Q: How does a binder grip a site where helices and a neighboring strand and loop mix acidic, neutral polar and aromatic side chains? That is the problem posed by ComG operon protein 7 from Piscibacillus halophilus, whose sequence here may cover just one domain.

Target: MLIVSTYVLMVWHTENEHLEHIQLNNQQQTIQNLIETSLHEFYYSLDTLDIQYDEQSINFEYETGVATIYYSLNDEHTLKLKVTIQLSEEPNQIFEHHTHWNV

Starting 89-residue minibinder: MDIKKLFEEGEAAIAAAEAILDSPGEMSDDDRKKLVTQGLKELTKAQKDLKNFKPDDDDKNDPNIKYERDQFNNYFEALIRLLKKLQDA

Structure prediction before any mutation:
Amino acid sequence: MLIVSTYVLMVWHTENEHLEHIQLNNQQQTIQNLIETSLHEFYYSLDTLDIQYDEQSINFEYETGVATIYYSLNDEHTLKLKVTIQLSEEPNQIFEHHTHWNV
Amino acid sequence: MDIKKLFEEGEAAIAAAEAILDSPGEMSDDDRKKLVTQGLKELTKAQKDLKNFKPDDDDKNDPNIKYERDQFNNYFEALIRLLKKLQDA
Repeated sequence: MLIVSTYVLMVWHTENEHLEHIQLNNQQQTIQNLIETSLHEFYYSLDTLDIQYDEQSINFEYETGVATIYYSLNDEHTLKLKVTIQLSEEPNQIFEHHTHWNV
Repeated sequence: MDIKKLFEEGEAAIAAAEAILDSPGEMSDDDRKKLVTQGLKELTKAQKDLKNFKPDDDDKNDPNIKYERDQFNNYFEALIRLLKKLQDA
């Protein structure tokens, strides 16, 4: 399945990028890990979700923070995604990442 | 135990879990249940071993070690939830 193969390559690339960014700020590294991990978990959760044009959300809790993924159909073939990250160490700050997936 | 070996074991557990998640419909129910059970066992062992690892003084403040442990732990949590959901399906 093409989507599965693309996701595996994305995860592999992400792991290598983390190794290359060892010098980055620890907070930035944690945010990146949470975005990538939550999108990975969301990808495998897609077939259990009722995807609609109205925005919906799902939470993924991790030791280093909570990721909330807001998702909606942009059109028949595009899923609009917003990931918000709340770090366990600084819960008053919220970080956002926006992306789109072809489905 | 060498922390690099723990990371290698973690990578193997992750790869095995992803293989199951990528192809659940391509196996019998019995084969899937066996692989999911084994995958959960391997992920749980890898998570426990990494969590219990006690670095020596040179390693315990190494930011590269902390970063990679956090990355693996988050992936273990995600994959364990996913395999448990597949086990119950």

A: Burying polar groups costs them their water, so a binder must offer replacement partners while fitting the nonpolar surface. This one uses mainly its first and fourth helices. All the structures and binding changes here are computed, not measured.

Q: Each step is compared with the working design, the best so far. What comes of Asn52Ser, at a binder helix 2 residue with no steady target contact?

A: Predicted binding is essentially unchanged, so the swap is left behind. Serine finds no partner either, although binder Asn74 gains contact with target Thr37.

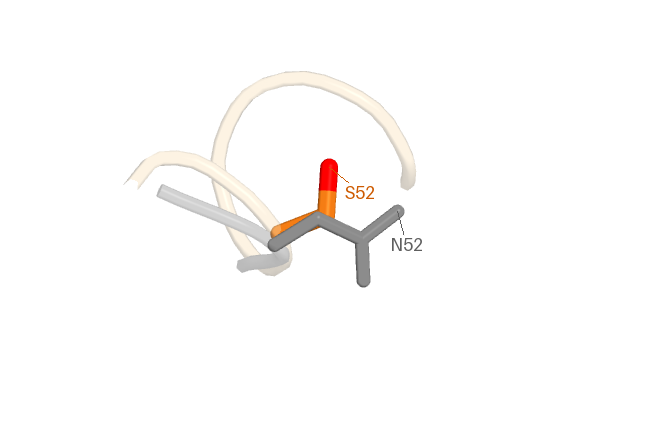
Asn52Ser, with no target residue near enough to draw; close-ups show old side chains in gray, new ones in orange and target residues in blue. Throughout, dashed lines are the polar contacts of just the one model drawn; the text goes by what most predictions agree on, which may be fewer bonds.

Q: And Leu21Ala + Arg81His? Leu21, in helix 1, rests against target Tyr44. Arg81, in helix 4, forms a salt bridge with target Glu41 and a hydrogen bond to the Glu61 backbone.

A: The pair is expected to reduce affinity sharply and is dropped. No reliable bound arrangement emerges. Alanine offers less nonpolar surface, and histidine lacks arginine's reach and dependable charge, so either could be responsible.

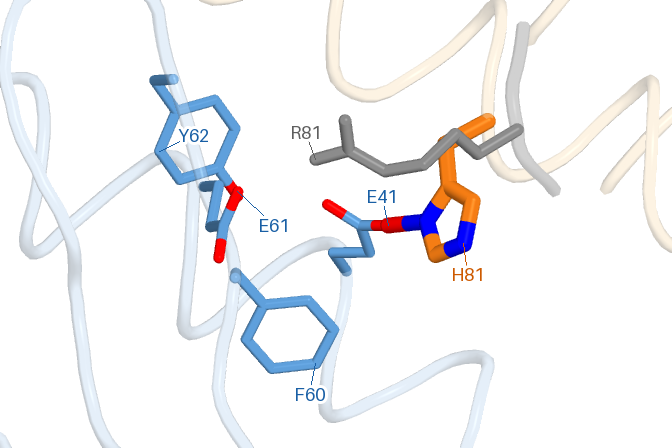
Arg81His beside target Glu41, Phe60, Glu61 and Tyr62.

Q: What about Glu77Gln + Arg81Glu? Besides Arg81's bonds, this involves helix 4's Glu77, which touches target Tyr62 and bonds to the backbone of the similarly charged Glu63.

A: This is expected to be a much weaker binder and is discarded. The binder shifts, with Gln77 touching Tyr62 and bonding to the target's Glu61 backbone. Glu81 faces target Glu41, so attraction has probably turned into repulsion.

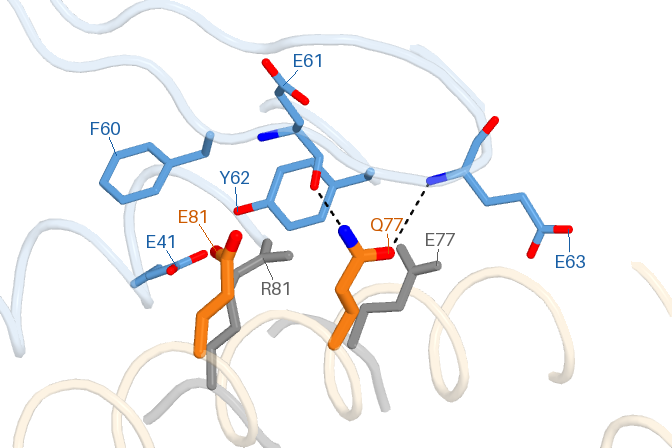
Glu77Gln + Arg81Glu with target Glu41, Glu61, Tyr62 and Glu63.

Q: Tyr67, in helix 4, leans on target Gln29. What does Tyr67Trp do?

A: It is expected to leave affinity about level, and tyrosine stays. Tryptophan keeps the contact and bonds to Gln29's backbone as the binder moves, but the larger ring apparently brings no net benefit.

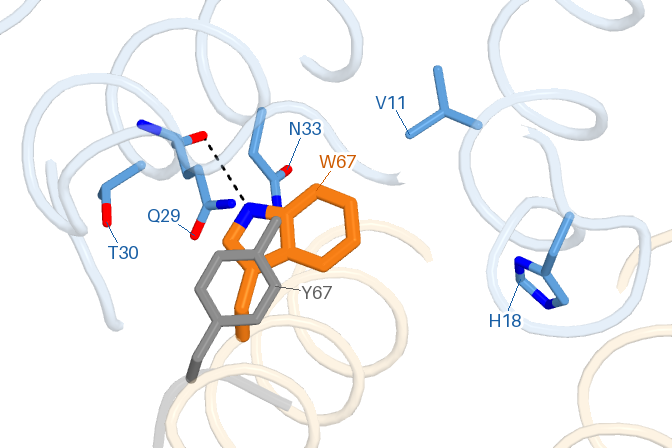
Tyr67Trp near target Gln29, Thr30 and Asn33.

Q: Take Tyr67Leu + Leu82Met + Lys85Glu, all in helix 4. On the target, Tyr67 meets Gln29, Leu82 lies against Glu41 and Tyr44, and Lys85 grazes Ser45 and Thr48.

A: The combination is predicted to impair binding and is not kept. Leu67 and Met82 retain those partners, while Glu85 only brushes Tyr44. The binder shifts, and its Asp22 stops packing against Tyr44. Extra negative charge near an acidic surface may hurt, but no swap is isolated.

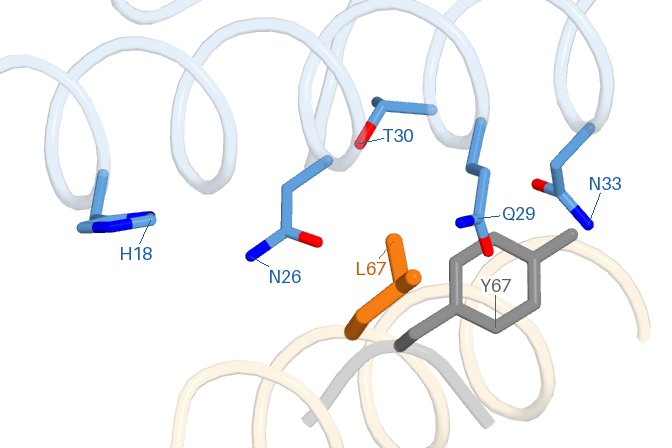
Tyr67Leu near target Asn26, Gln29, Thr30 and Asn33.

Q: How about Tyr75Val + Leu82Met + Lys85Leu? The latter two start from the same contacts, and helix 4's Tyr75 covers target Thr37.

A: Predicted affinity holds steady, and the working design stands. Val75 hardly reaches the target, Leu85 has no lasting contact, and Met82 adds target His40. In the shifted complex, binder Tyr67 and Asn74 gain target Asn26 and Leu34, respectively, perhaps offsetting losses. Asp22 again loses its packing, so that alone seems not to explain the previous step.

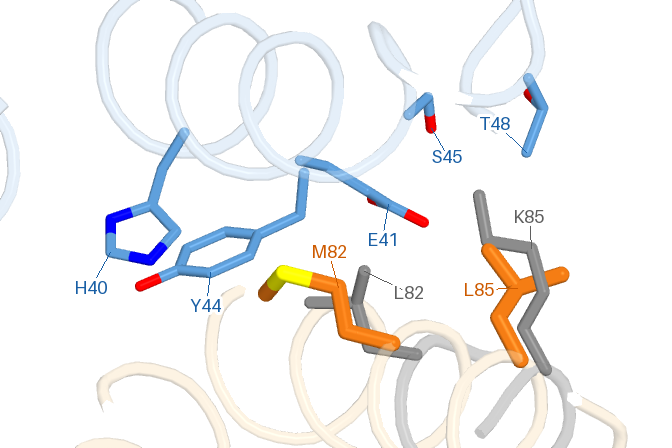
Leu82Met + Lys85Leu with target His40, Glu41, Tyr44, Ser45 and Thr48.

Q: And Tyr67Gln, replacing the ring that lies against target Gln29?

A: This swap is expected to enhance affinity, and it enters the working design. Glutamine still meets Gln29, the binder repositions, and later models show a hydrogen bond to target Thr30. A slimmer polar side chain plausibly suits this polar patch.

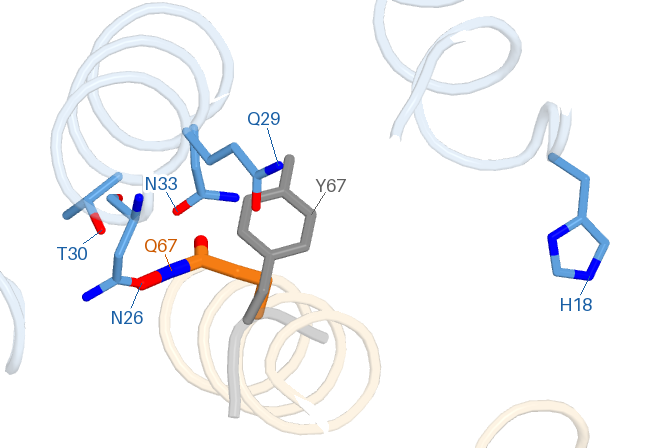
Tyr67Gln near target Asn26, Gln29, Thr30 and Asn33.

Q: Helix 1's Glu18 hydrogen-bonds to target His40. What follows from Glu18Ile?

A: Little change in binding is predicted, so glutamate remains. Isoleucine just skims target Tyr44, and binder Tyr75 also loses a hydrogen bond to His40. Those bonds seem dispensable here.

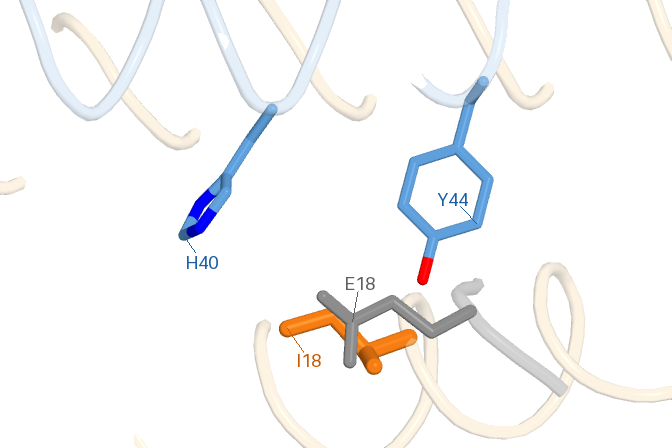
Glu18Ile beside target His40 and Tyr44.

Q: What of Gln67Asn, shortening the side chain that touches target Gln29?

A: The variant is expected to be an equally strong binder, more or less, and Gln67 stays. Asparagine keeps the contact and bonds to target Asn26 and Gln29, suggesting that either amide fits.

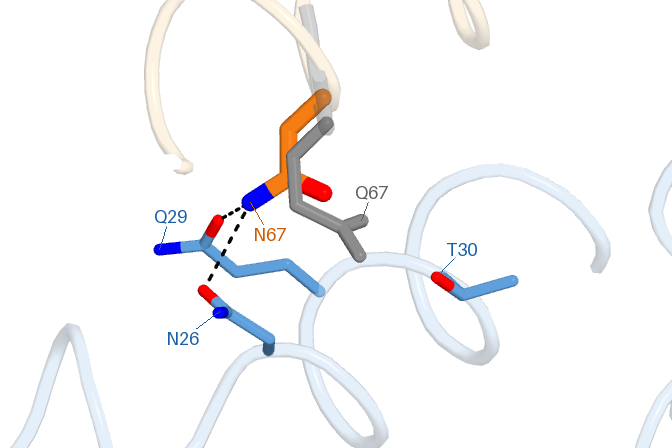
Gln67Asn with target Asn26, Gln29 and Thr30.

Q: Consider Gln67Phe + Asn74Gln. Gln67 rests on target Gln29, while helix 4's Asn74 bonds to target Asn33 and Thr64 and touches Tyr62.

A: Together they are predicted to diminish binding greatly, and neither is retained. Phe67 meets Gln29 and Asn33. Gln74 keeps Thr64 and Tyr62 and reaches target Leu34 and Thr37, but loses the Asn33 bond. Added contact probably cannot make up for poorer polar pairing, though the blame could lie at either position.

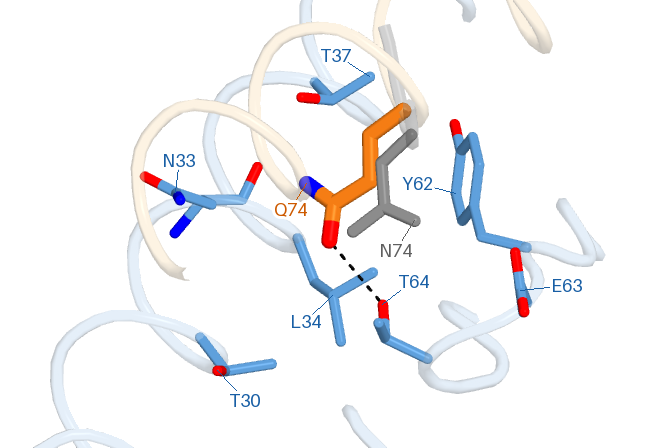
Asn74Gln among target Asn33, Leu34, Thr37, Tyr62 and Thr64.

Q: And Gln67Asn + Arg81Gly? Gln67 contacts target Gln29, and Arg81 holds target Glu41 and the Glu61 backbone.

A: A far weaker binder is expected, with no dependable placement on the target, so it is set aside. Asn67 alone was tolerated, which points to Gly81. Glycine removes both of arginine's interactions and may loosen the helix.

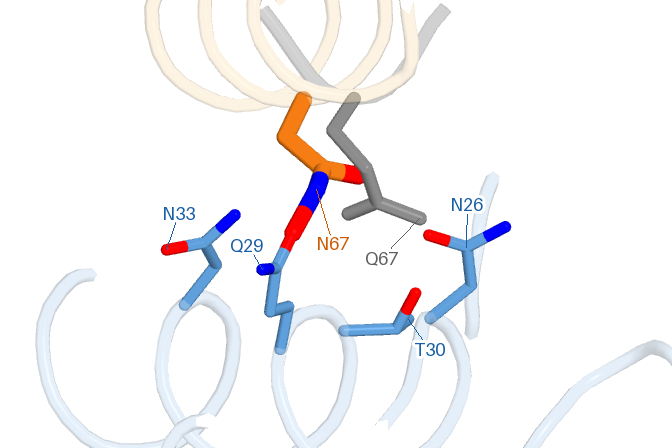
Gln67Asn near target Asn26, Gln29, Thr30 and Asn33.

Q: What happens with Glu26Lys + Leu79Asp? Neither the binder's loop residue Glu26 nor helix 4's Leu79 touches the target consistently.

A: The pair is predicted to boost binding, and both carry forward. Asp79 hydrogen-bonds to target His40, and binder Glu18 now packs there too, while binder Glu77 loses its bond to target Glu63's backbone. Lys26 stays out of contact. The new bond is a plausible cause, though a charge effect from Lys26 remains possible.

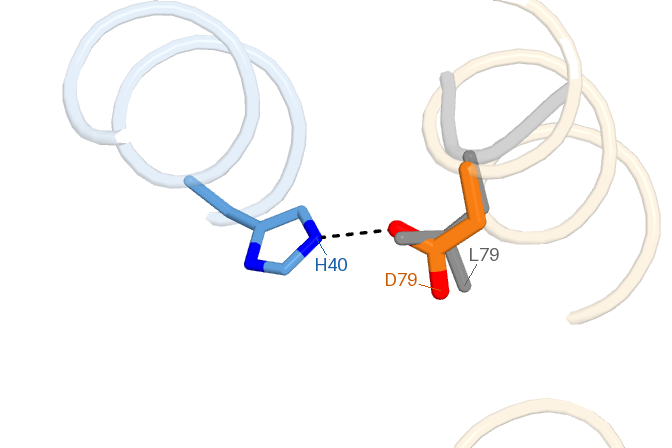
Leu79Asp beside target His40.

Q: How does Glu18Gln + Lys66Arg + Asp79Leu fare? Glu18 and Asp79 both bond to target His40, and helix 4's Lys66 grazes target Glu89.

A: It is expected to reduce affinity and is not adopted. Gln18 keeps its His40 contacts and Arg66 forms a salt bridge with Glu89, but Leu79 scarcely meets His40. That fits a useful role for Asp79 without proving it.

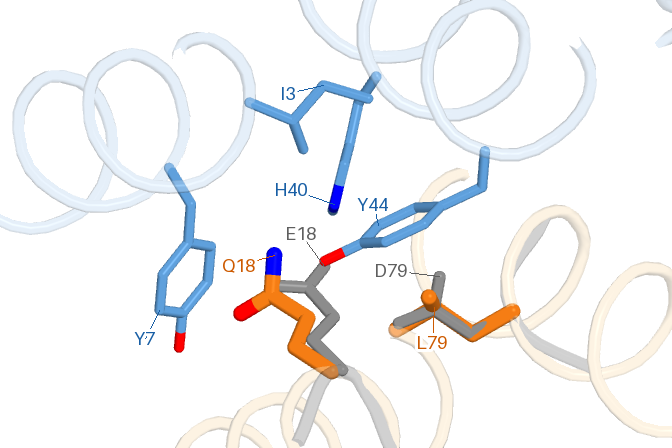
Glu18Gln + Asp79Leu near target His40 and Tyr44, with the old binder laid onto the new pose.

Q: What about Gln71Ser + Asn73Ser + Lys85Met, along helix 4? Gln71 lies against target Asn33, Asn73 bonds to target Glu63, and Lys85 brushes target Ser45.

A: Binding is predicted to stay much the same, so nothing carries over. Ser71 bonds to Asn33 and Ser73 to Glu63, while Met85 remains peripheral. Small hydroxyl side chains seem able to stand in for these amides.

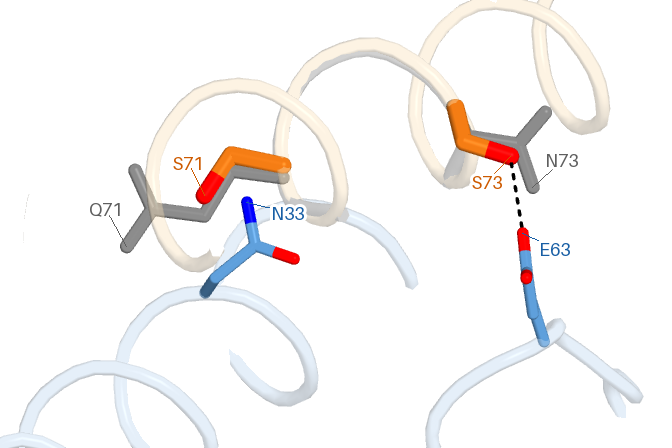
Gln71Ser + Asn73Ser with target Asn33 and Glu63, the old binder laid onto the new pose.

Q: And Gln67Glu + Asp70Asn + Lys85Ile? On the target, Gln67 touches Gln29 and bonds to Thr30, helix 4's Asp70 meets Thr64, and Lys85 skims Ser45.

A: Expected affinity hardly moves, leaving the working design as it is. Glu67 keeps Gln29 and bonds to Thr30's side chain and backbone, Asn70 keeps Thr64, and Ile85 makes no steady contact. Trading acid for amide and the reverse probably preserves the fit.

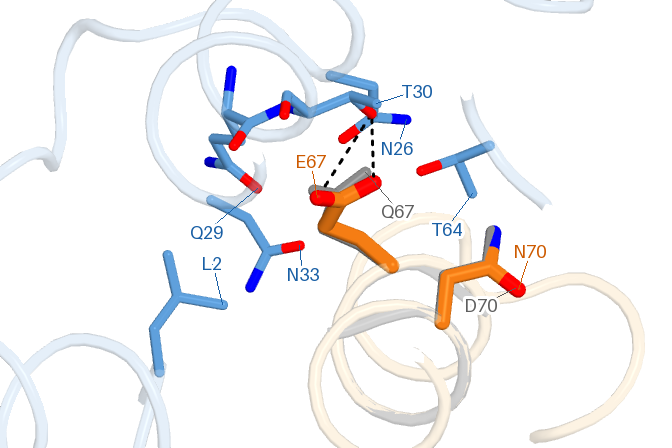
Gln67Glu + Asp70Asn near target Gln29, Thr30 and Thr64, with the old binder laid onto the new pose.

Q: What results from Ala78Leu + Leu82Tyr? Both helix 4 residues sit against target Glu41, and Leu82 also meets Tyr44.

A: These swaps are predicted to impair binding severely and are dropped. The modelled complex is too uncertain to assign contacts. Both add bulk where the helix lies close to the target, so crowding by one or both is likely.

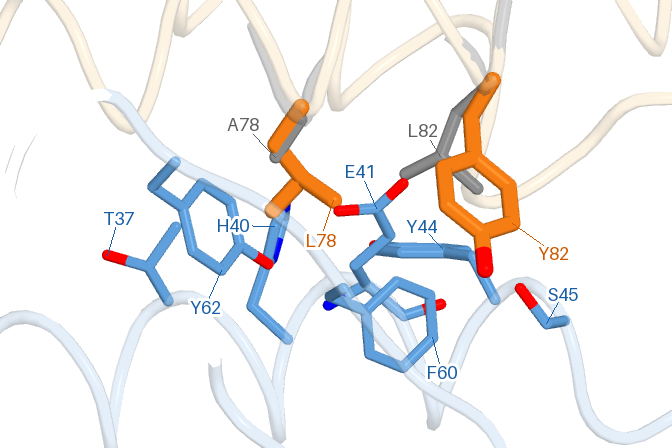
Ala78Leu + Leu82Tyr near target Glu41, Tyr44 and Tyr62, with the variant laid onto the earlier design's pose.

Q: How about Asp59Glu + Asn73Gln + Glu77Ile? Asn73 bonds to target Glu63, while helix 3's Asp59 and, by now, Glu77 lack steady contacts.

A: This is expected to be a stronger binder and becomes the working design. Ile77 lies against target Tyr62 and Glu63, Gln73 rests on Glu63, and binder Asn74 gains a bond to target Thr64's backbone. Glu59 stays clear. Replacing an acid near Glu63 with nonpolar surface may help, but the three swaps share the credit.

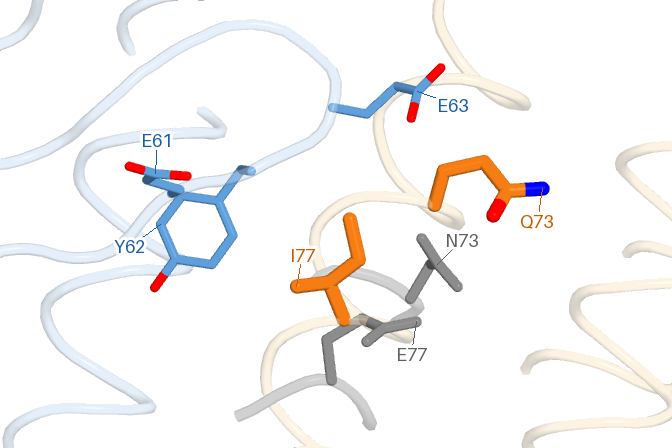
Glu77Ile + Asn73Gln with target Glu61, Tyr62 and Glu63.

Q: Which design comes out best overall?

A: That last one, carrying Glu26Lys + Asp59Glu + Tyr67Gln + Asn73Gln + Glu77Ile + Leu79Asp. It is predicted to bind far better than the start, with a confidently modelled interface.

Final design: MDIKKLFEEGEAAIAAAEAILDSPGKMSDDDRKKLVTQGLKELTKAQKDLKNFKPDDDEKNDPNIKQERDQFQNYFIADIRLLKKLQDA

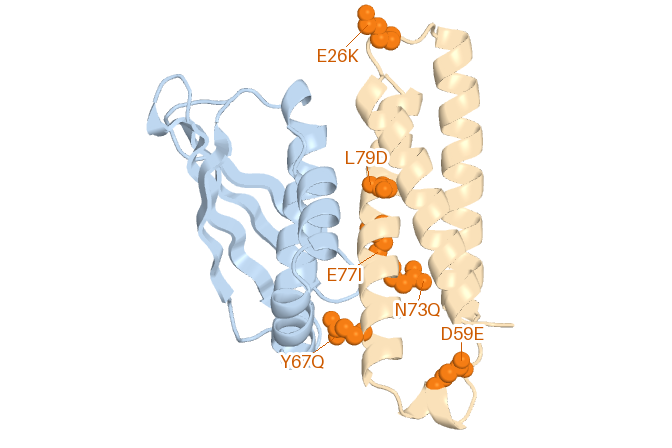
The whole final complex, with the target pale blue, the binder pale orange and side chains that differ from the start as orange spheres.

Q: So what does this target want from a binder?

A: The predictions favor an interface carried by helix 4. It needs Arg81's long, positive side chain to span target Glu41 and the Glu61 backbone, and compact Asn74 to link target Asn33 with the Glu63 and Thr64 loop. Position 67 suits a modest polar side chain near target Gln29 and Thr30. With less certainty, since they arrived alongside other swaps, the models favor Asp79 at target His40 and nonpolar Ile77 at target Tyr62, with Gln73 nearby. Small Ala78 and aliphatic Leu82 fit against target Glu41, while helix 1's Leu21 and Asp22 cover target Tyr44.

Binder positions 18, 52, 71 and 85 look more forgiving. The predictions argue against removing or reversing the charge at 81, enlarging 78 and 82 together, or pairing Phe67 with a longer side chain at 74.